Client: The target is a bacterial toxin of the RelE/ParE family, from a type II toxin-antitoxin system.

Its sequence is: MQWRVAETRKVEKQLRRLPKNIQLIYRGLCDDIEQGGPTPFGWDSRPLKGYEDHYRITLAKKYRVIIHVVSPSIIVVKVAHRKDVYR

My starting nanobody is: EVQLVESGGGLVQPGGSLRLSCAASGFDVDLYAMAWFRQAPGKEREGVSGITSYGDFTYYADSVKGRFTISSDNAKNTVYLQMNSLRPEDTAVYYCARSSSYRSRGLRPEDWAYWGKGTLVTVSS

Backbone model:
Amino acid sequence: MQWRVAETRKVEKQLRRLPKNIQLIYRGLCDDIEQGGPTPFGWDSRPLKGYEDHYRITLAKKYRVIIHVVSPSIIVVKVAHRKDVYR
Amino acid sequence: EVQLVESGGGLVQPGGSLRLSCAASGFDVDLYAMAWFRQAPGKEREGVSGITSYGDFTYYADSVKGRFTISSDNAKNTVYLQMNSLRPEDTAVYYCARSSSYRSRGLRPEDWAYWGKGTLVTVSS
Repeated sequence: MQWRVAETRKVEKQLRRLPKNIQLIYRGLCDDIEQGGPTPFGWDSRPLKGYEDHYRITLAKKYRVIIHVVSPSIIVVKVAHRKDVYR
Repeated sequence: EVQLVESGGGLVQPGGSLRLSCAASGFDVDLYAMAWFRQAPGKEREGVSGITSYGDFTYYADSVKGRFTISSDNAKNTVYLQMNSLRPEDTAVYYCARSSSYRSRGLRPEDWAYWGKGTLVTVSS
């Protein structure tokens, strides 16, 4: 099954504000999601409490990626530092 | 220039412990997946343990789960392998490896780009 990652315009803006190294690691995550789905090997991906078909993925310990699974699409709906991700 | 230098190998009795170190230079260990591999005489190089960027995820070959622990110290730019409850079958040259990309990798040697020269671990009475 081939997964496709999509980003909202809000997320594109969020990504540009992140440190460059975090942006690079994020792109690696997206590549692994496209191969392995919403819980790809090597990433700490957990169901988002209170939401169906949503996952929270840890990025470089302090950042979070929120995704919404609409098979075969994975929609990235938020990327932020953990302190800001639920705002 | 990427360099990886392993140390900490030696001779140890069965049941003993050793800690291997992989000192990295030319890159920040936080940014890349890192792994330990080993090669016993007459055998193919096999994966032992891996750690992904920033230590977000660690994983182990079944043969070493519960006995070995991979970790990193970002201040020293070093990756460690703590080996406990050592057995004669753990005898091998142990290698540190770094991935070529920011993606996670498994324990297949062909998926890894940069290698150290290795450190010998001998487990024998």

Where does it sit on the toxin?

Consultant: The site joins a helical face, from Asn21 to Asp32, with a loop from Phe41 to Asp44 and a stretch from Thr58 to Lys61. Every structure here is predicted, and binding outcomes are inferred from those structures, never measured. Nanobody numbering simply follows the chain.

Client: What happens with S53G and Y102F?

Consultant: Predicted affinity rises, making this the template, the design that further mutations build on. In CDR2, Ser53 lies against the target's Ile25, whereas Gly53 just grazes Ala60 and Lys61. In CDR3, Phe102 keeps the tyrosine's contact with target Leu24 but loses Ile25. Binder Thr52 and Tyr54 gain hydrogen bonds to the toxin's backbone, while contacts with its Asn21 disappear. Glycine may let CDR2 settle closer, but the credit cannot be divided.

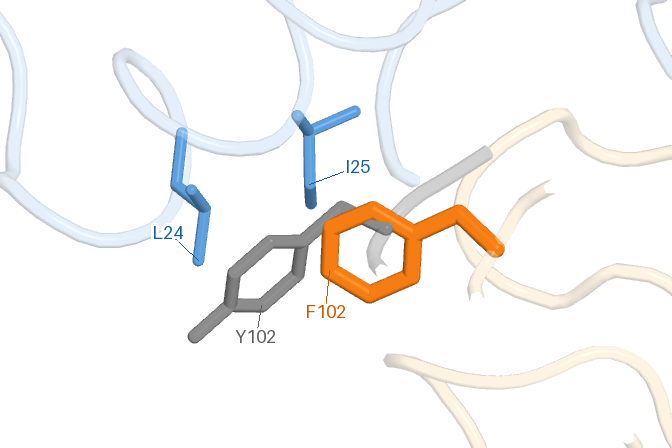
Y102F is shown beside target Leu24 and Ile25, with the old side chain gray, the new one orange and target residues blue. Only one of the repeated predictions is pictured each time, with dashes for its possible hydrogen bonds; the text follows the consensus of the predictions, so the two can differ.

Client: And F57D with R105Y?

Consultant: That design is far less likely to bind, by the model, and has no reliable placement. Binder Phe57 covers the target's Phe41, Gly42 and Trp43, while Arg105 touches Phe41 and forms a salt bridge with Asp32. Putting a charge on that aromatic patch could be costly, as could losing the bridge.

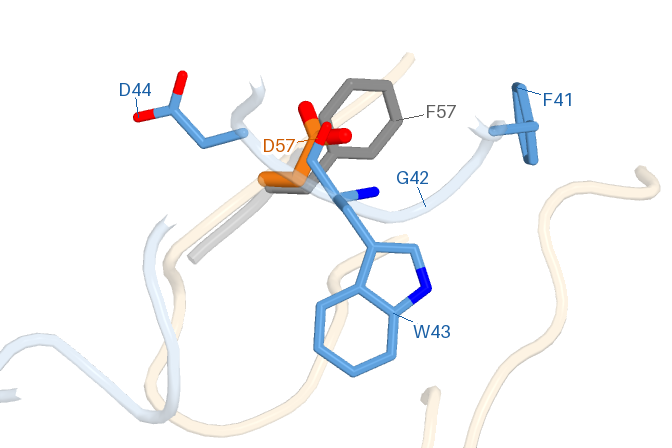
F57D is laid onto the earlier pose, near target Phe41, Gly42, Trp43 and Asp44.

Client: How about Y59N and G106A?

Consultant: The pair is predicted to be very harmful. Binder Tyr59 rests on the target's Phe41, which Gly106 only brushes. Asparagine lacks the ring and alanine may restrict CDR3, but without a dependable pose these remain guesses.

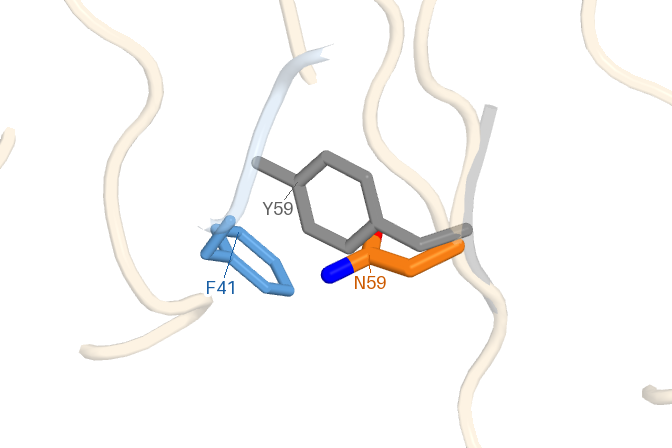
Y59N is overlaid on the earlier pose beside target Phe41.

Client: What do G55S and R105K do?

Consultant: They are predicted to be helpful, and both enter the template. Binder Gly55 shares a backbone hydrogen bond with target Asp44; Ser55 bonds to the backbones of both Asp44 and Thr58, and meets Trp43. Next door, binder Asp56 sheds a like-charge encounter with target Asp44 and gains a salt bridge to Lys61. Lys105 drops the arginine's contacts at this step, so the serine is the likelier contributor, though it is not isolated.

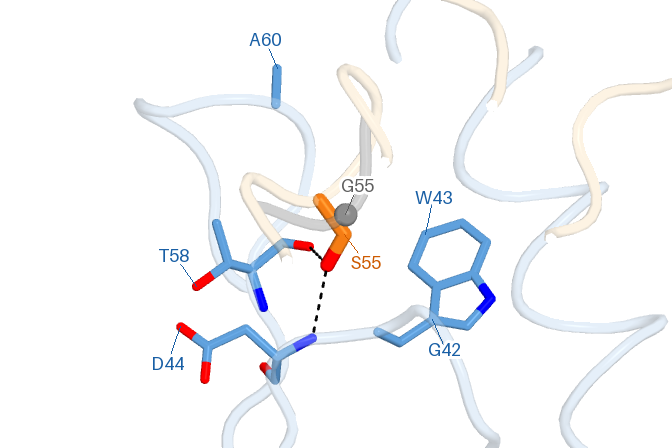
G55S appears among target Gly42, Trp43, Asp44, Thr58 and Ala60.

Client: Suppose the step is Y54F with S55G.

Consultant: Predicted affinity falls, so the template stands. The pose shifts: Phe54 touches target Ile25 and Ala60, but lacks the tyrosine's Trp43 contact and backbone bond to Ala60. Gly55 keeps none of the serine's contacts, and binder Asp56 trades its salt bridge for backbone hydrogen bonds. Removing the two hydroxyls seems to unseat CDR2.

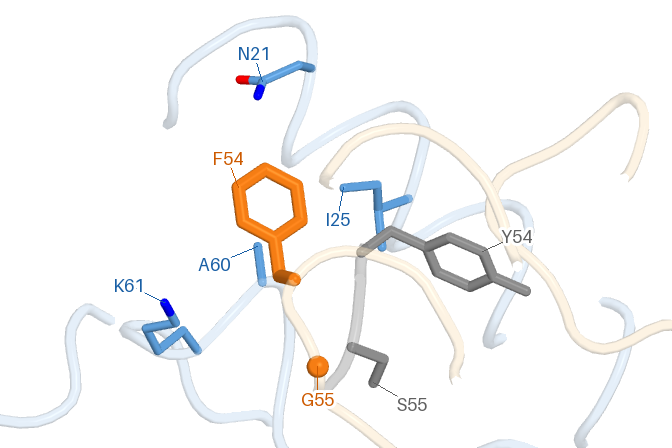
Y54F and S55G are shown with the old binder laid onto the new pose, near target Asn21, Ile25, Ala60 and Lys61.

Client: What about V29I and S104H?

Consultant: By the model, this variant is much less likely to bind, and no convincing complex emerges. Binder Val29 has no lasting target contact, but Ser104 nestles against the toxin's Phe41 and hydrogen-bonds to its backbone. A histidine ring may be too large for so close an approach.

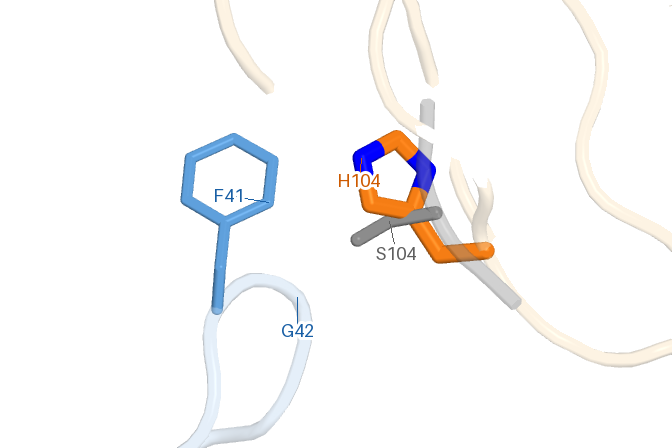
S104H is drawn with target Phe41 and Gly42.

Client: And F102L together with G106N?

Consultant: Predicted affinity falls steeply, leaving no trustworthy pose. Binder Phe102 leans on target Leu24, and Gly106 skims Phe41. Leucine may not match the ring's reach, or CDR3 may need glycine's flexibility. Both replacements of Gly106 fare badly, but each comes with another mutation.

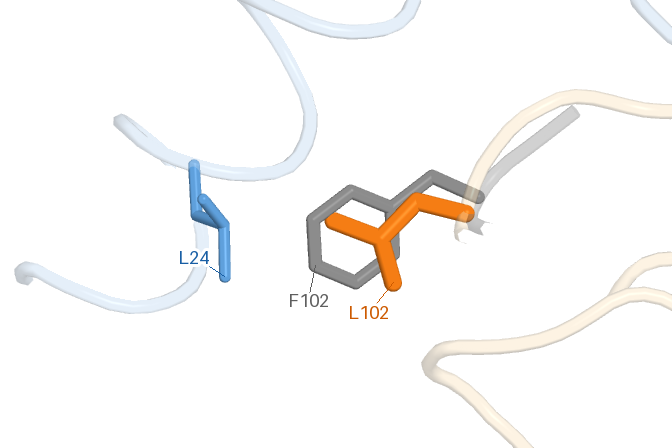
F102L is seen next to target Leu24.

Client: How do L31A and F57L fare?

Consultant: They are predicted to be strongly harmful, and the nanobody's position becomes uncertain. Its Leu31 touches the target's Ile25, and its Phe57 spans the loop from Phe41 to Trp43. Both replacements remain nonpolar but are smaller, suggesting that size and shape matter on at least one of these surfaces.

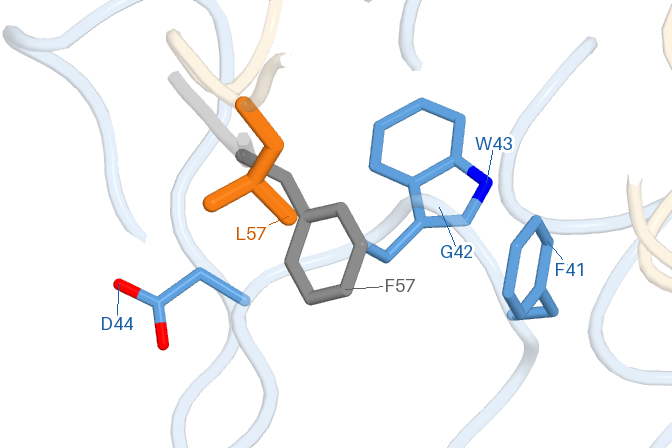
F57L is shown by target Phe41, Gly42, Trp43 and Asp44.

Client: What does Y54I do alone?

Consultant: It makes the nanobody far less likely to bind, by the model. Tyr54 contacts target Ile25 and Trp43, while its backbone bonds to that of Ala60. Isoleucine yields no reliable pose; its shorter, branched side chain probably cannot link helix and loop as a flat ring does.

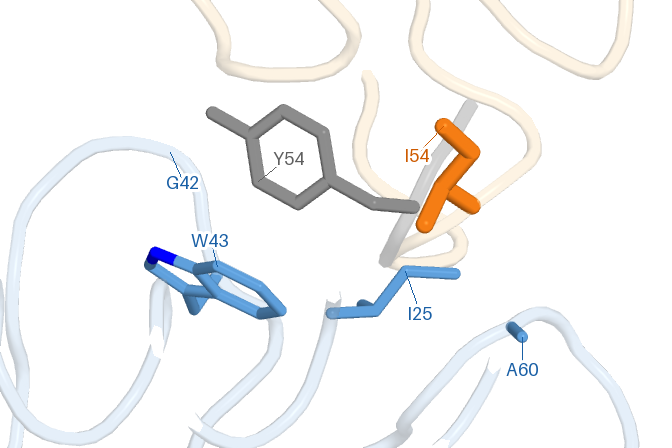
Y54I appears with target Ile25, Gly42, Trp43 and Ala60.

Client: And T52N with D111N?

Consultant: Predicted affinity falls sharply. Asn52 keeps the threonine's hydrogen bond to the backbone of target Gly42 but loses its snug fit there. Binder Ser55 switches its bonding from target Asp44 and Thr58 to Gly42, and the salt bridge from binder Asp56 to Lys61 breaks. Position 111 has no stable target contact either way.

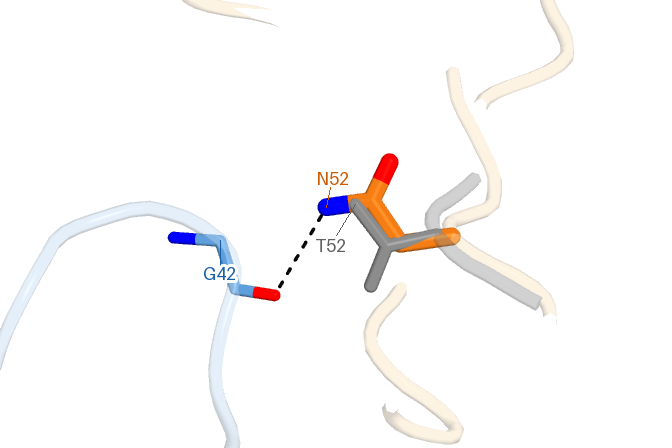
T52N is drawn beside target Gly42.

Client: What if T52N comes with L107F instead?

Consultant: This too is predicted to be very harmful. Neither leucine nor phenylalanine at 107 holds onto the toxin, and CDR2 undergoes the same rearrangement. The repetition implicates Asn52, whose longer amide side chain seems to disturb its neighbours' bonds even while keeping its own.

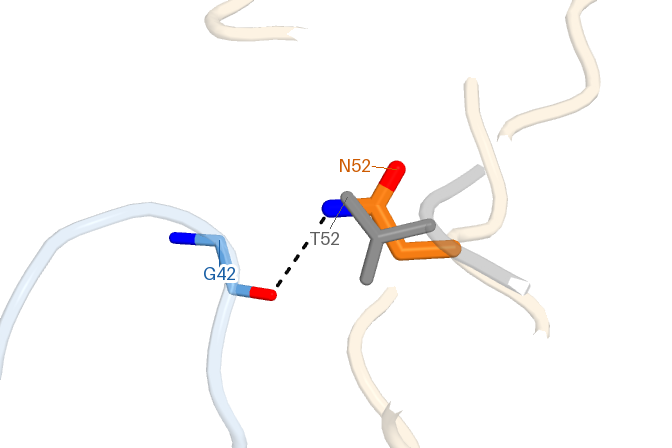
T52N is shown in this variant with target Gly42.

Client: What comes of D30E?

Consultant: The design is more likely to bind, by the model, and becomes the template. In CDR1, Asp30 only grazes target Ile25. Glu30 carries the same charge one carbon farther out, which apparently lets it hydrogen-bond to Asn21 and lie against Ile25 and Ala60. The gain comes even though binder Ser104 loses its close fit against target Phe41.

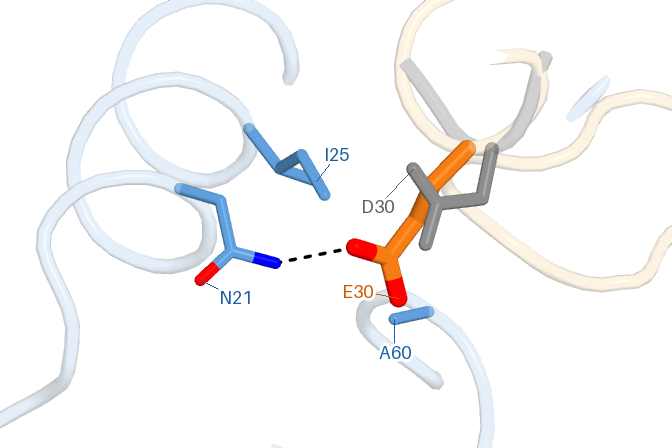
D30E appears near target Asn21, Ile25 and Ala60.

Client: And L31P, next door?

Consultant: Predicted affinity falls a long way, with no credible pose. Proline removes the leucine side chain that meets target Ile25 and constrains the backbone, which could also displace the binder's Glu30.

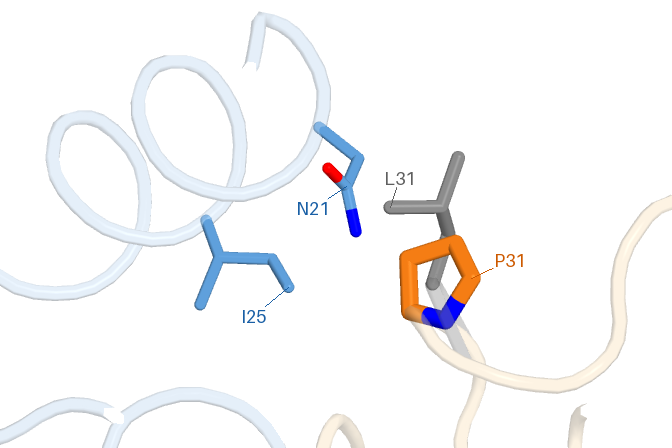
L31P is laid onto the earlier pose beside target Asn21 and Ile25.

Client: How about F57R and Y59F?

Consultant: Together they are predicted to be severely harmful, and the complex is poorly defined. Phe59 retains the ring with which Tyr59 meets target Phe41, whereas Arg57 replaces the ring covering Phe41, Gly42 and Trp43 with a flexible, charged chain. I suspect position 57, since every variant there fares badly, though none isolates it.

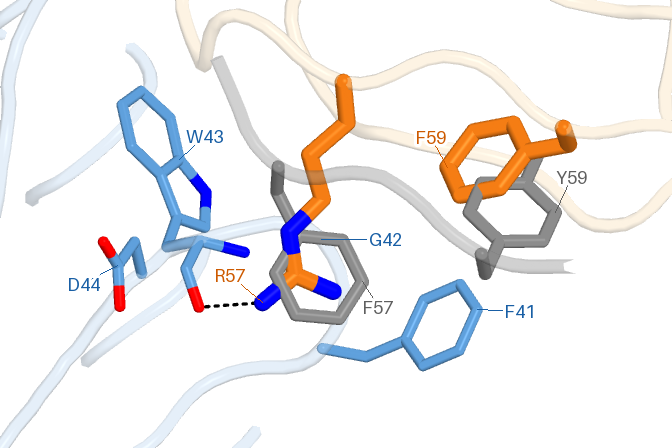
F57R and Y59F are drawn with target Phe41, Gly42, Trp43 and Asp44.

Client: What about V29I with A33S?

Consultant: Predicted affinity rises, and the template takes both. Neither position has a persistent target contact before or after, so direct contacts do not explain it. Elsewhere, binder Leu31 reaches target Asn21, framework Ser72 hydrogen-bonds to target Lys61, and binder Arg103 bonds to the backbone of target Gly28. CDR1 may be adjusting internally. This also points to S104H as the problem in the earlier V29I pairing.

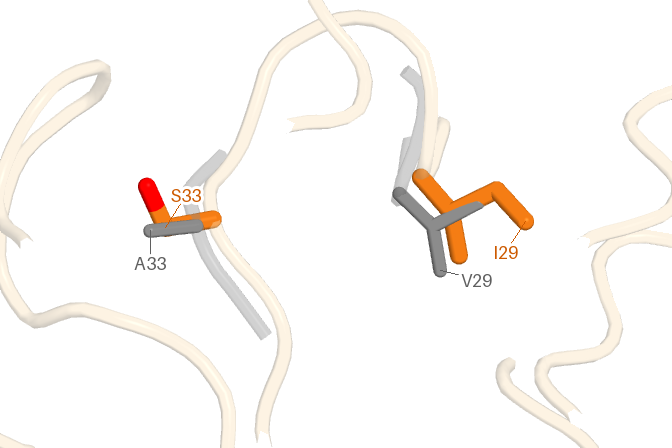
V29I and A33S are shown, with no target residue close enough to draw.

Client: What does a step with T52L and S55F bring?

Consultant: It is predicted to be very harmful, and the nanobody cannot be placed with any assurance. Binder Thr52 fits against target Gly42 and hydrogen-bonds to its backbone, while binder Ser55 meets target Trp43 and bonds to the backbones of Asp44 and Thr58. Leucine and phenylalanine have no hydroxyl to offer, and their bulk probably crowds a spot where CDR2 runs close to the toxin's main chain. Either mutation could be responsible.

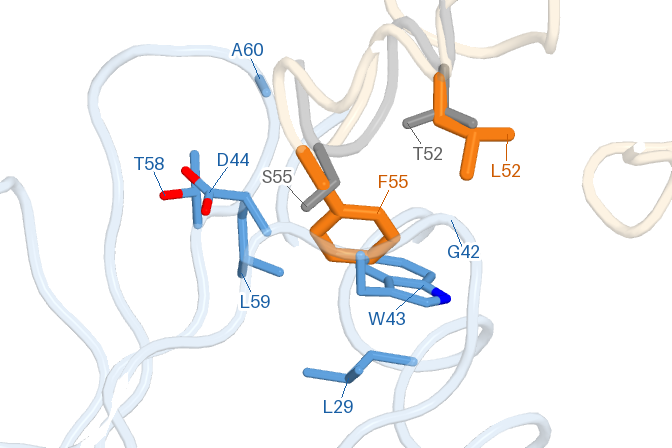
S55F and T52L are laid onto the earlier pose, among target Leu29, Gly42, Trp43, Asp44, Thr58, Leu59 and Ala60.

Client: And D56G?

Consultant: The nanobody is much less likely to bind, by the model, so Asp56 stays. It lies against the target's Lys61 and forms a salt bridge with it, while glycine makes no lasting contact. Losing that charge pair is the likely cost, perhaps along with a looser CDR2.

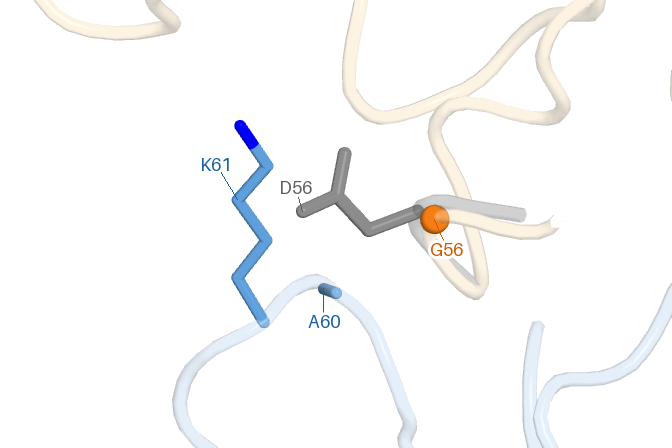
D56G is shown beside target Ala60 and Lys61.

Client: Which design is best overall?

Consultant: It is the template carrying V29I, D30E, A33S, S53G, G55S, Y102F and R105K. By the model, it is far more likely to bind than the starting nanobody, although confidence in its predicted interface is only moderate.

Its sequence is: EVQLVESGGGLVQPGGSLRLSCAASGFDIELYSMAWFRQAPGKEREGVSGITGYSDFTYYADSVKGRFTISSDNAKNTVYLQMNSLRPEDTAVYYCARSSSFRSKGLRPEDWAYWGKGTLVTVSS

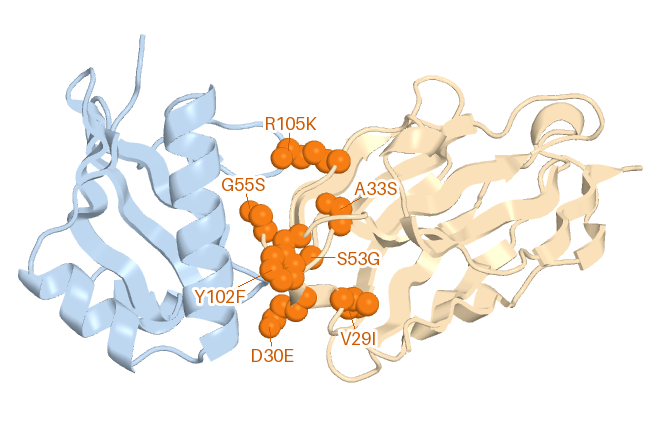
The whole final complex is shown with the target pale blue, the binder pale orange and the side chains that differ from the start as orange spheres.

Client: So what does this toxin want from a binder?

Consultant: The predictions favor an interface centred on CDR2. Small hydroxyl side chains, Thr52 and Ser55, bond to the toxin's exposed backbone, and acidic Asp56 pairs with target Lys61. Aromatic rings cover the nonpolar surfaces: binder Tyr54 links target Ile25 and Trp43, binder Phe57 spans the loop from Phe41 to Trp43, and binder Tyr59 adds a second ring against Phe41.

On the helical face, they favor the reach of glutamate at binder position 30 and a leucine at 31, near target Asn21 and Ile25. In the final model, CDR3 answers the helix's acidic end with positive charge: Arg103 forms salt bridges with target Asp31 and Asp32, and Lys105 now pairs with Asp32 too.

They disfavor losing the ring at binder position 54, the acid at 56 or the leucine at 31 to proline, each seen in a single mutation. With less certainty, because those mutations come in pairs, they also argue against larger side chains at 52, 55, 104 and 106, and against a charged or smaller residue in place of Phe57.